An antibody against a bacterial thioredoxin domain-containing protein, one substitution at a time

The target is a thioredoxin domain-containing protein from bacteria.
Target sequence: MMPVKLRYFPIYAVVLATVLVGASPATAQVMKTPMVNKHLYSSTADAHADIAAALKQARLENKRVILDFGGDWCGDCQVLDIYMHQSPNAELVEKHFVVVHIDIGRFDKNTDVARTYNIPLNKGVPALAVLDARGKLLYSQKTGEFEDMRNMSSKSVTDFLNRWKA
The binder is an antibody Fv. H: marks its heavy chain, L: its light chain, and each chain is numbered sequentially.
Starting antibody, the first current lead: VH: EVQLEQSGAELMKPGASVKISCKATGYTFTHFFIEWIKQRPGHSLEWIGEIDTNNGDTYYNEKVKGKVTFTADASSNTAYMQLSSLTSEDSAVYYCARGPGAHSYWGQGTTLTVSS VL: DIELTQSPATLSVTPGDSVSLSCRASQSVDMELHWYQQKSHESPRLLIKYAKLRVSGIPSRFSGSGSGTDFTLSINSVETEDFGVYFCQQSRSFPLTFGGGTKLDIK

Predicted structure:
């Protein structure tokens, strides 16, 4: 959803590709409003178990796995989730990926998991890795590419998903 | 390497308009917003707003609504800020920067002097 | 708008002194607080992002701490190249806002 001049920035937006539409797209403003942060990252989940389950699902469905390191406090992490639920990204994710959210606390949790997948948490979050269905590391974010999502276009996510889809 | 190169200093009269450019190199221009920041002599930094370089959407600080207009040209990797109806309050250094979360990349600044 | 209040406004020290600069937010910004150094006639330079992550190339004598509303930039053993103005900036809420700055002067 890339709306035009008429835009909504509700305090909390589940932005379906519902067309609340006049004529043209204006989606970027959803990211600029203070939001109630969604619960995306579980502070109590076992990241190793979640990765194992995602790999099993990916094998059954012929998909890849995205590891998404971040935290609920992270505005850029929230925007990445919003972008992944907008067209065309939502369809790409649903068809090609299983996404695992891995809580990093205040840069002090699951650091062993980040290290295993070559994620330098000191370059900021959200940080992404891509695995194939057998668990082979295909991509790890080494330079903080997505740390500034609130000021990046949805196209950056679309290009990433197309590059790494199965 | 990421670089933001701004146009040169401007000396303008009150009531005129000016357009400041910011040319980006070293990254995919349409993946990142360009931010604009104002600094008056002896004052702190003030966020003016930003432009989505992919679709042209703009976001302005309410304090400058009606004063500034942002544009971007993806074919030349250049963002622009136009200030209209200039007054002495517009005399400042203007910076472009990539991304407002943590601004790792800044232009060199463009000094605007508005004087009778 | 989230207001950031920096203190002290000016801090005069000799090289080798250790100092702490304070930034207080009018409401929680969680970890989304960043620190910049600006020398005379230069663009700001990012030092610390997300309250405590030192940017590559920044000397280890710089460190950041805090979360929520109260933040500190510490400089252990100030060097002559450290003199300038230090700004905090929040990215939690738009509009983005900067603190008023702390000027670090040589005594």
């Amino acid at each position: 959803m890339m709306p035009v001049k008429l835009r909504y920035f509700p305090i909390y937006a589940v932005v379906l590709a519902t067309v609340l539409v006049g004529a043209s797209p204006a989606t970027a403003q959803v990211m600029k409003t203070p939001m109630v942060n969604k619960h995306l990252y579980s502070s109590t989940a076992d990241a190793h178990a979640d990765i194992a389950a995602a790999l099993k699902q990916a094998r059954l469905e012929n998909k890849r796995v995205i590891l998404d390191f971040g935290g609920d406090w992270c505005g850029d992490c929230q925007v990445l989730d919003i972008y992944m639920h907008q067209s065309p990204n939502a369809e790409l994710v649903e068809k090609h990926f299983v996404v695992v959210h891995i809580d990093i606390g205040r840069f002090d949790k699951n650091t062993d998991v980040a290290r295993t997948y070559n994620i330098p948490l000191n370059k900021g979050v959200p940080a992404l890795a891509v695995l194939d269905a057998r668990g082979k590391l295909l991509y790890s974010q080494k330079t903080g590419e997505f740390e500034d999502m609130r000021n990046m276009s949805s196209k950056s996510v679309t290009d990433f998903l197309n590059r790494w889809k199965a | 390497e990421v670089q933001l190169e701004q146009s040169g200093a401007e000396l303008m009269k009150p009531g005129a308009s000016v357009k400041i450019s910011c040319k980006a190199t070293g990254y995919t221009f349409t993946h990142f917003f360009i931010e604009w920041i104002k600094q008056r002599p002896g004052h702190s930094l003030e966020w003016i707003g930003e432009i989505d370089t992919n679709n042209g959407d703009t976001y302005y600080n309410e304090k400058v609504k009606g004063k500034v207009t942002f544009t971007a040209d993806a074919s030349s990797n250049t963002a622009y800020m136009q200030l209209s109806s200039l007054t002495s309050e517009d005399s400042a250094v203007y910076y472009c920067a990539r991304g407002p979360g943590a601004h790792s990349y800044w232009g060199q600044g463009t000094t605007l002097t508005v004087s009778s | 708008d989230i207001e950031l209040t920096q203190s002290p406004a000016t801090l005069s020290v000799t090289p080798g002194d250790s100092v702490s600069l304070s930034c207080r937010a009018s409401q929680s910004v969680d970890m989304e607080l960043h620190w910049y150094q600006q020398k005379s006639h230069e663009s700001p330079r990012l030092l610390i992002k997300y309250a405590k992550l030192r940017v590559s190339g920044i000397p280890s004598r710089f460190s950041g701490s805090g979360s929520g509303t109260d933040f500190t930039l510490s400089i252990n053993s100030v060097e002559t190249e450290d003199f300038g103005v230090y700004f905090c900036q929040q990215s939690r809420s738009f509009p983005l806002t900067f603190g008023g700055g702390t000027k670090l002067d040589i005594k």
Every structure and every binding outcome below is a computer model's prediction; none of it has been measured in an assay.

In a hypothetical where the current lead acquires glutamine in place of H:Asn54, in CDR-H2, which direction would binding move?

Result: Downward, most likely; binding is predicted to be worse, and the lead stays as it is. H:Asn54 packs against target Lys155. Glutamine carries the same polar amide on a longer side chain, and the model finds no reliable placement for this candidate, so its new contacts can't be read. The extra length may suit this spot poorly.

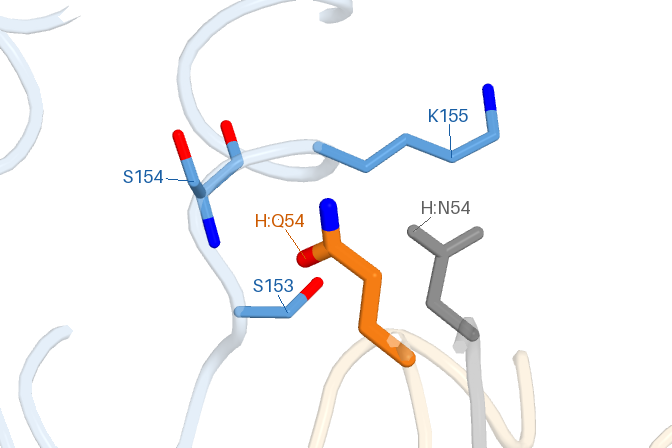
Glutamine in place of H:Asn54, with the old side chain in gray, the new one in orange and target Ser153, Ser154 and Lys155 in blue. The close-ups each come from a single predicted structure, whose polar contacts are dashed; some don't hold up in repeat predictions, and the text doesn't count them.

Is glycine in place of H:Glu35, in CDR-H1, likely to strengthen binding?

Result: No, probably neutral; predicted binding is about the same, and the substitution is not kept. H:Glu35 makes only a marginal contact with target Asn151, and glycine, with no side chain, makes no steady one. Elsewhere, L:Lys49 stops packing on target Lys123 and L:Arg92 loses a hydrogen bond to the backbone of target Trp73. Since the glutamate does so little here, its removal plausibly costs little.

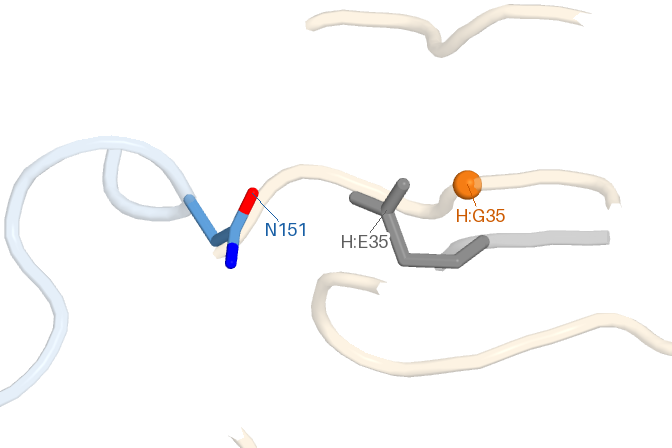
Glycine in place of H:Glu35, shown with target Asn151.

Indicate whether tyrosine in place of H:Glu50, in CDR-H2, raises, lowers or preserves binding to the target.

Result: It preserves it, by prediction, and the current lead is unchanged. H:Glu50 forms a salt bridge with target Lys32. Tyrosine has no negative charge to replace it and makes no steady contact of its own. H:Tyr59 also stops packing on Lys32, while H:Phe33 gains packing on target Arg150. That gain may offset some of the loss, but the contacts don't settle why the outcome is level.

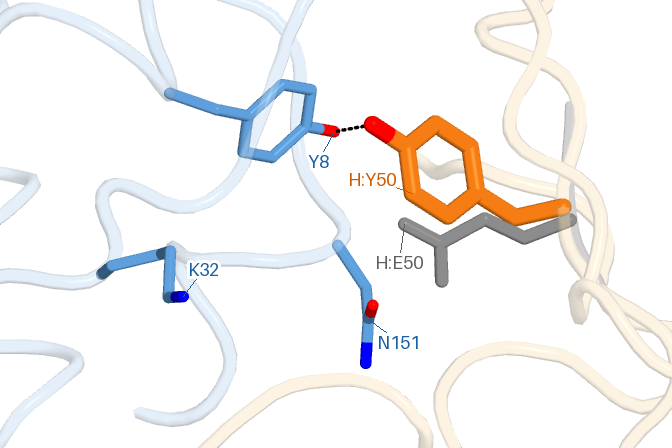
Tyrosine in place of H:Glu50, shown with target Tyr8, Lys32 and Asn151.

Is the candidate with tryptophan in place of L:Lys52, in CDR-L2, an improvement over the current lead for binding the target?

Result: No, it's a step backward; the model expects worse binding, and lysine stays. L:Lys52 packs on target Phe107, and its side chain hydrogen-bonds to the backbone of target Arg106. The tryptophan candidate has no dependable modelled pose, so what the new ring touches is unknown. Tryptophan is the bulkiest natural side chain, and its size may be the difficulty.

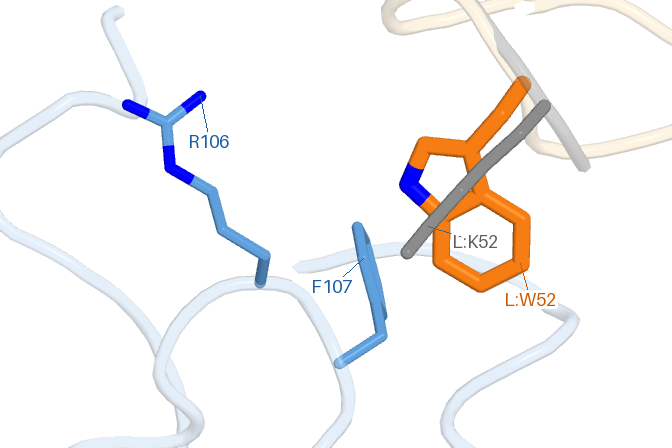
Tryptophan in place of L:Lys52, shown with target Arg106 and Phe107.

Suppose the current lead acquires tyrosine in place of H:Phe33, in CDR-H1. Which direction would binding move?

Result: Downward, most likely; binding is predicted to be worse, and phenylalanine remains. H:Phe33 packs on target Asn151, Met152 and Ser153, and its backbone hydrogen-bonds with the backbone of Asn151. Tyrosine keeps the aromatic ring but adds a polar hydroxyl, which may be unwelcome where the plain ring packs. The candidate's pose is too uncertain to show which contacts survive.

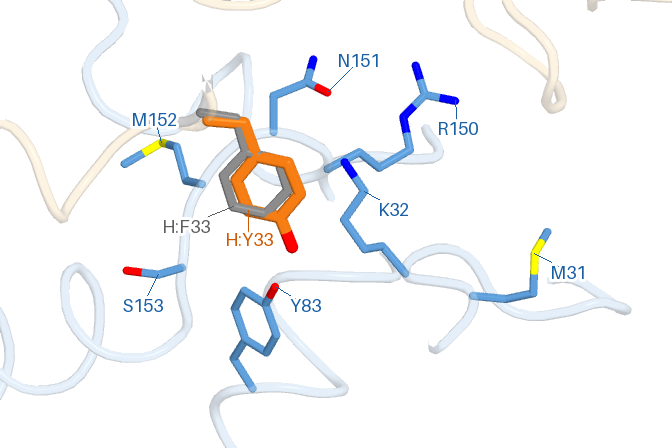
Tyrosine in place of H:Phe33, shown with target Met31, Lys32, Tyr83, Arg150, Asn151, Met152 and Ser153.

Is leucine in place of L:Glu32, in CDR-L1, likely to strengthen binding?

Result: No, it probably weakens it, and the substitution is dropped. L:Glu32 has mixed surroundings: it forms a salt bridge with target Arg150 and its side chain hydrogen-bonds to the backbone of target Gly75, yet it also sits near the like charge of target Asp76. Leucine would ease that repulsion, but it can offer neither the charge nor the hydrogen bond. Losing the pairing with Arg150 probably matters more, though the model gives no trustworthy pose to check.

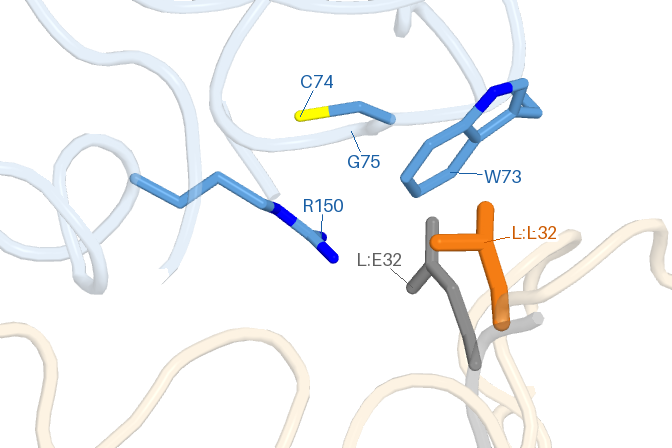
Leucine in place of L:Glu32, shown with target Trp73, Cys74, Gly75 and Arg150.

Indicate whether glycine in place of L:Asp30, also in CDR-L1, raises, lowers or preserves binding to the target.

Result: It lowers it, according to the prediction, and aspartate is retained. L:Asp30 forms a salt bridge with target Arg106 and packs on target Trp73. Glycine has no side chain with which to do either, which likely explains the loss. The candidate's own interface isn't confidently modelled.

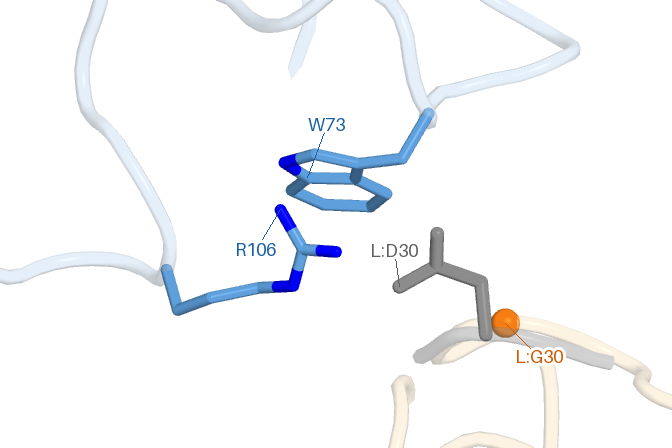
Glycine in place of L:Asp30, laid onto the earlier design's pose and shown with target Trp73 and Arg106.

Is the candidate with arginine in place of H:Ala102, in CDR-H3, an improvement over the current lead for binding the target?

Result: Yes, an improvement, and a large one by prediction; this candidate becomes the current lead. H:Ala102 makes no steady contact with the target. The arginine forms salt bridges with target Asp76 and Asp148 and packs on Asp148, despite lying near the like charge of target Arg150. A long, positively charged side chain reaching two acids is the likely reason.

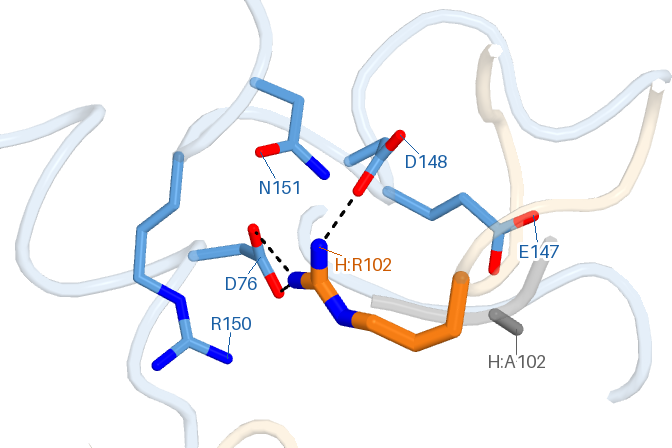
Arginine in place of H:Ala102, shown with target Asp76, Glu147, Asp148, Arg150 and Asn151.

If the new lead now acquires histidine in place of H:Arg102, which direction would binding move?

Result: Downward, most likely, and far downward; arginine stays in the lead. It supplies the salt bridges to target Asp76 and Asp148 just described. Histidine is shorter and mostly uncharged at neutral pH, so it is a weak substitute for that pairing. No reliable pose emerges for this candidate, so this remains an inference.

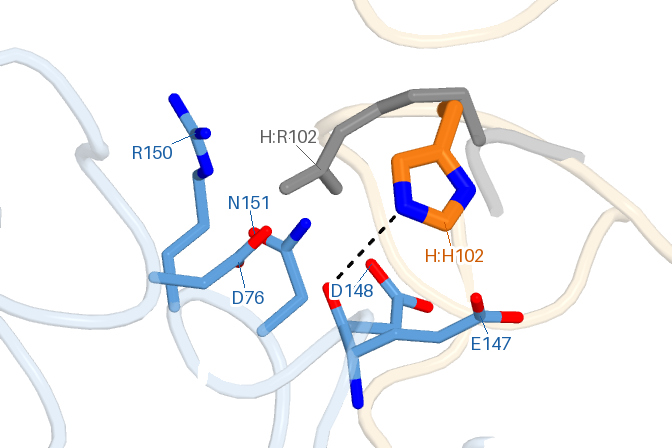
Histidine in place of H:Arg102, shown with target Asp76, Glu147, Asp148, Arg150 and Asn151.

Is phenylalanine in place of L:Lys52 likely to strengthen binding?

Result: Yes, likely; predicted binding is better, and phenylalanine joins the lead. The lysine's hydrogen bond to the backbone of target Arg106 disappears, while packing on target Phe107 continues. L:Asp30 also stops packing on target Trp73. An aromatic ring against the aromatic Phe107 may more than repay those losses. Phenylalanine is also smaller than the tryptophan tried here earlier, although that candidate was built on a different lead.

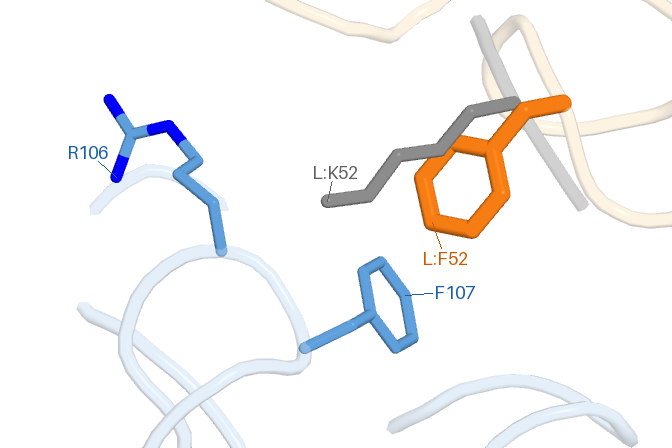
Phenylalanine in place of L:Lys52, shown with target Arg106 and Phe107.

Indicate whether lysine in place of L:Ser91, in CDR-L3, raises, lowers or preserves binding to the target.

Result: It raises it, by prediction, and the lysine is carried forward. The serine offers only a backbone hydrogen bond to target Arg150. Lysine keeps that bond and adds a salt bridge with target Asp148, a hydrogen bond to target Asn151 and packing on Arg150. Nearby, H:Glu50 gains a hydrogen bond to Asn151, and L:Tyr50 exchanges its hydrogen bond to target Asp76 for packing on target Glu147. The new positive charge facing Asp148 is the likeliest source of the gain.

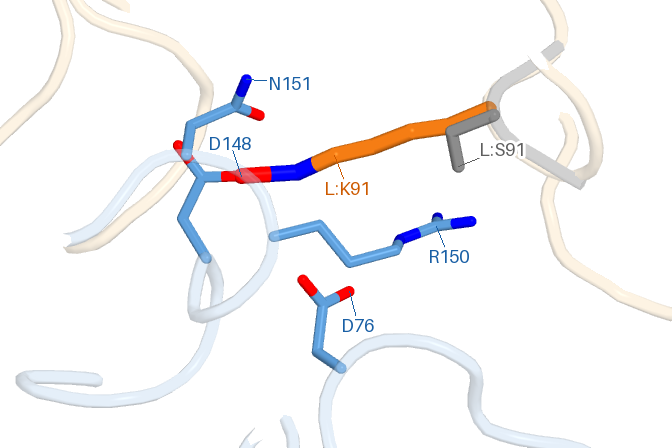
Lysine in place of L:Ser91, shown with target Asp76, Asp148, Arg150 and Asn151.

Is the candidate with tyrosine in place of H:Phe33, now built on this newer lead, an improvement for binding the target?

Result: No, it's a step backward; binding is again predicted to be worse, and phenylalanine stays. This time the pose can be read. Tyrosine gains a hydrogen bond to target Tyr83 and keeps both the backbone pairing with target Asn151 and the packing on Asn151, Met152 and Ser153. It loses the packing on target Lys32, and L:Tyr50 no longer packs on target Glu147. The added polar group seems not to pay for itself here.

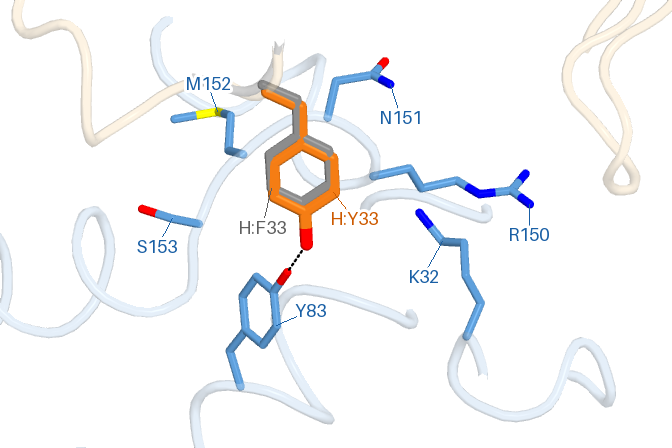
Tyrosine in place of H:Phe33 on the newer lead, shown with target Lys32, Tyr83, Arg150, Asn151, Met152 and Ser153.

Were the current lead to take phenylalanine in place of H:Tyr59, in CDR-H2, which direction would binding move?

Result: Probably nowhere; predicted binding stays flat, and tyrosine is kept. Both side chains pack on target Lys32, so the ring appears to do the work and the hydroxyl seems dispensable. Two hydrogen bonds to target Asn151, from H:Glu50 and L:Lys91, drop out of the model without a visible penalty.

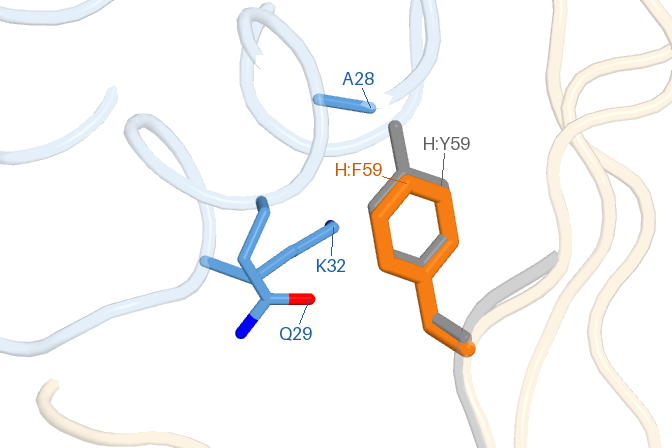
Phenylalanine in place of H:Tyr59, shown with target Ala28, Gln29 and Lys32.

Is isoleucine in place of H:Pro100, in CDR-H3, likely to strengthen binding?

Result: Yes, likely; predicted binding is better, and isoleucine enters the lead. Its own contacts don't explain why, since proline and isoleucine alike only graze target Asp148. Around it, H:Arg102 gains packing on Asp148 but again lies near the like charge of target Arg150. Three light-chain contacts vanish: L:Met31 with target Trp73, L:Glu32 with the backbone of target Gly75, and L:Tyr50 with target Glu147. The cause stays open.

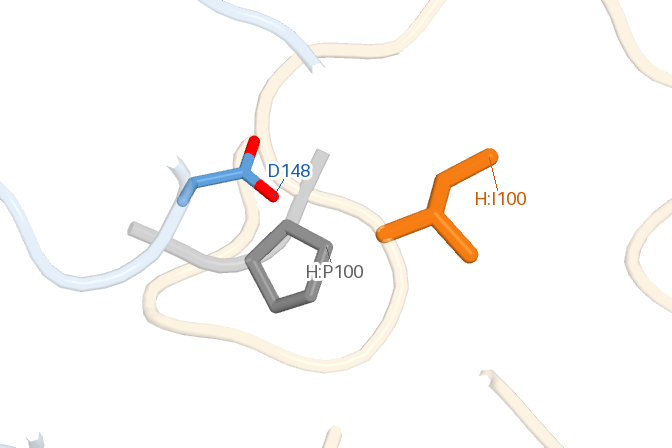
Isoleucine in place of H:Pro100, shown with target Asp148.

That last candidate is the overall best. It carries H:Ile100, H:Arg102, L:Phe52 and L:Lys91, and is predicted to bind far better than the starting antibody, through a confidently modelled interface.
Final antibody: VH: EVQLEQSGAELMKPGASVKISCKATGYTFTHFFIEWIKQRPGHSLEWIGEIDTNNGDTYYNEKVKGKVTFTADASSNTAYMQLSSLTSEDSAVYYCARGIGRHSYWGQGTTLTVSS VL: DIELTQSPATLSVTPGDSVSLSCRASQSVDMELHWYQQKSHESPRLLIKYAFLRVSGIPSRFSGSGSGTDFTLSINSVETEDFGVYFCQQKRSFPLTFGGGTKLDIK

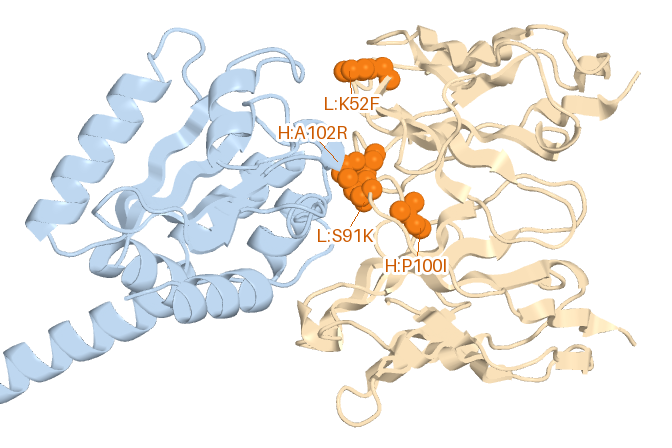
The whole final complex, with the target in pale blue, the binder in pale orange and the side chains that differ from the start as orange spheres.

What does this target want from a binder? The predictions favor matching its charges. Its acidic residues Asp76, Glu147 and Asp148 call for long, positively charged side chains: arginine at H:102, where alanine and histidine both fare far worse, and lysine at L:91 rather than serine. Its basic residues Arg106 and Arg150 favor keeping the acids L:Asp30 and L:Glu32; the one replacement tried at each, glycine and leucine respectively, is predicted to weaken binding.

Packing matters too. H:33 favors phenylalanine over tyrosine on both leads tested. L:52 favors phenylalanine beside target Phe107, and tryptophan looks best avoided, with the caution that the two were tried on different leads. At H:54, asparagine is preferred to the longer glutamine. Other positions look forgiving: H:35 tolerates glycine, H:50 tolerates tyrosine despite a lost salt bridge, and H:59 accepts either tyrosine or phenylalanine. Isoleucine at H:100 is favored over proline for reasons the contacts don't reveal, so it is safer to treat it as an observation than as a rule.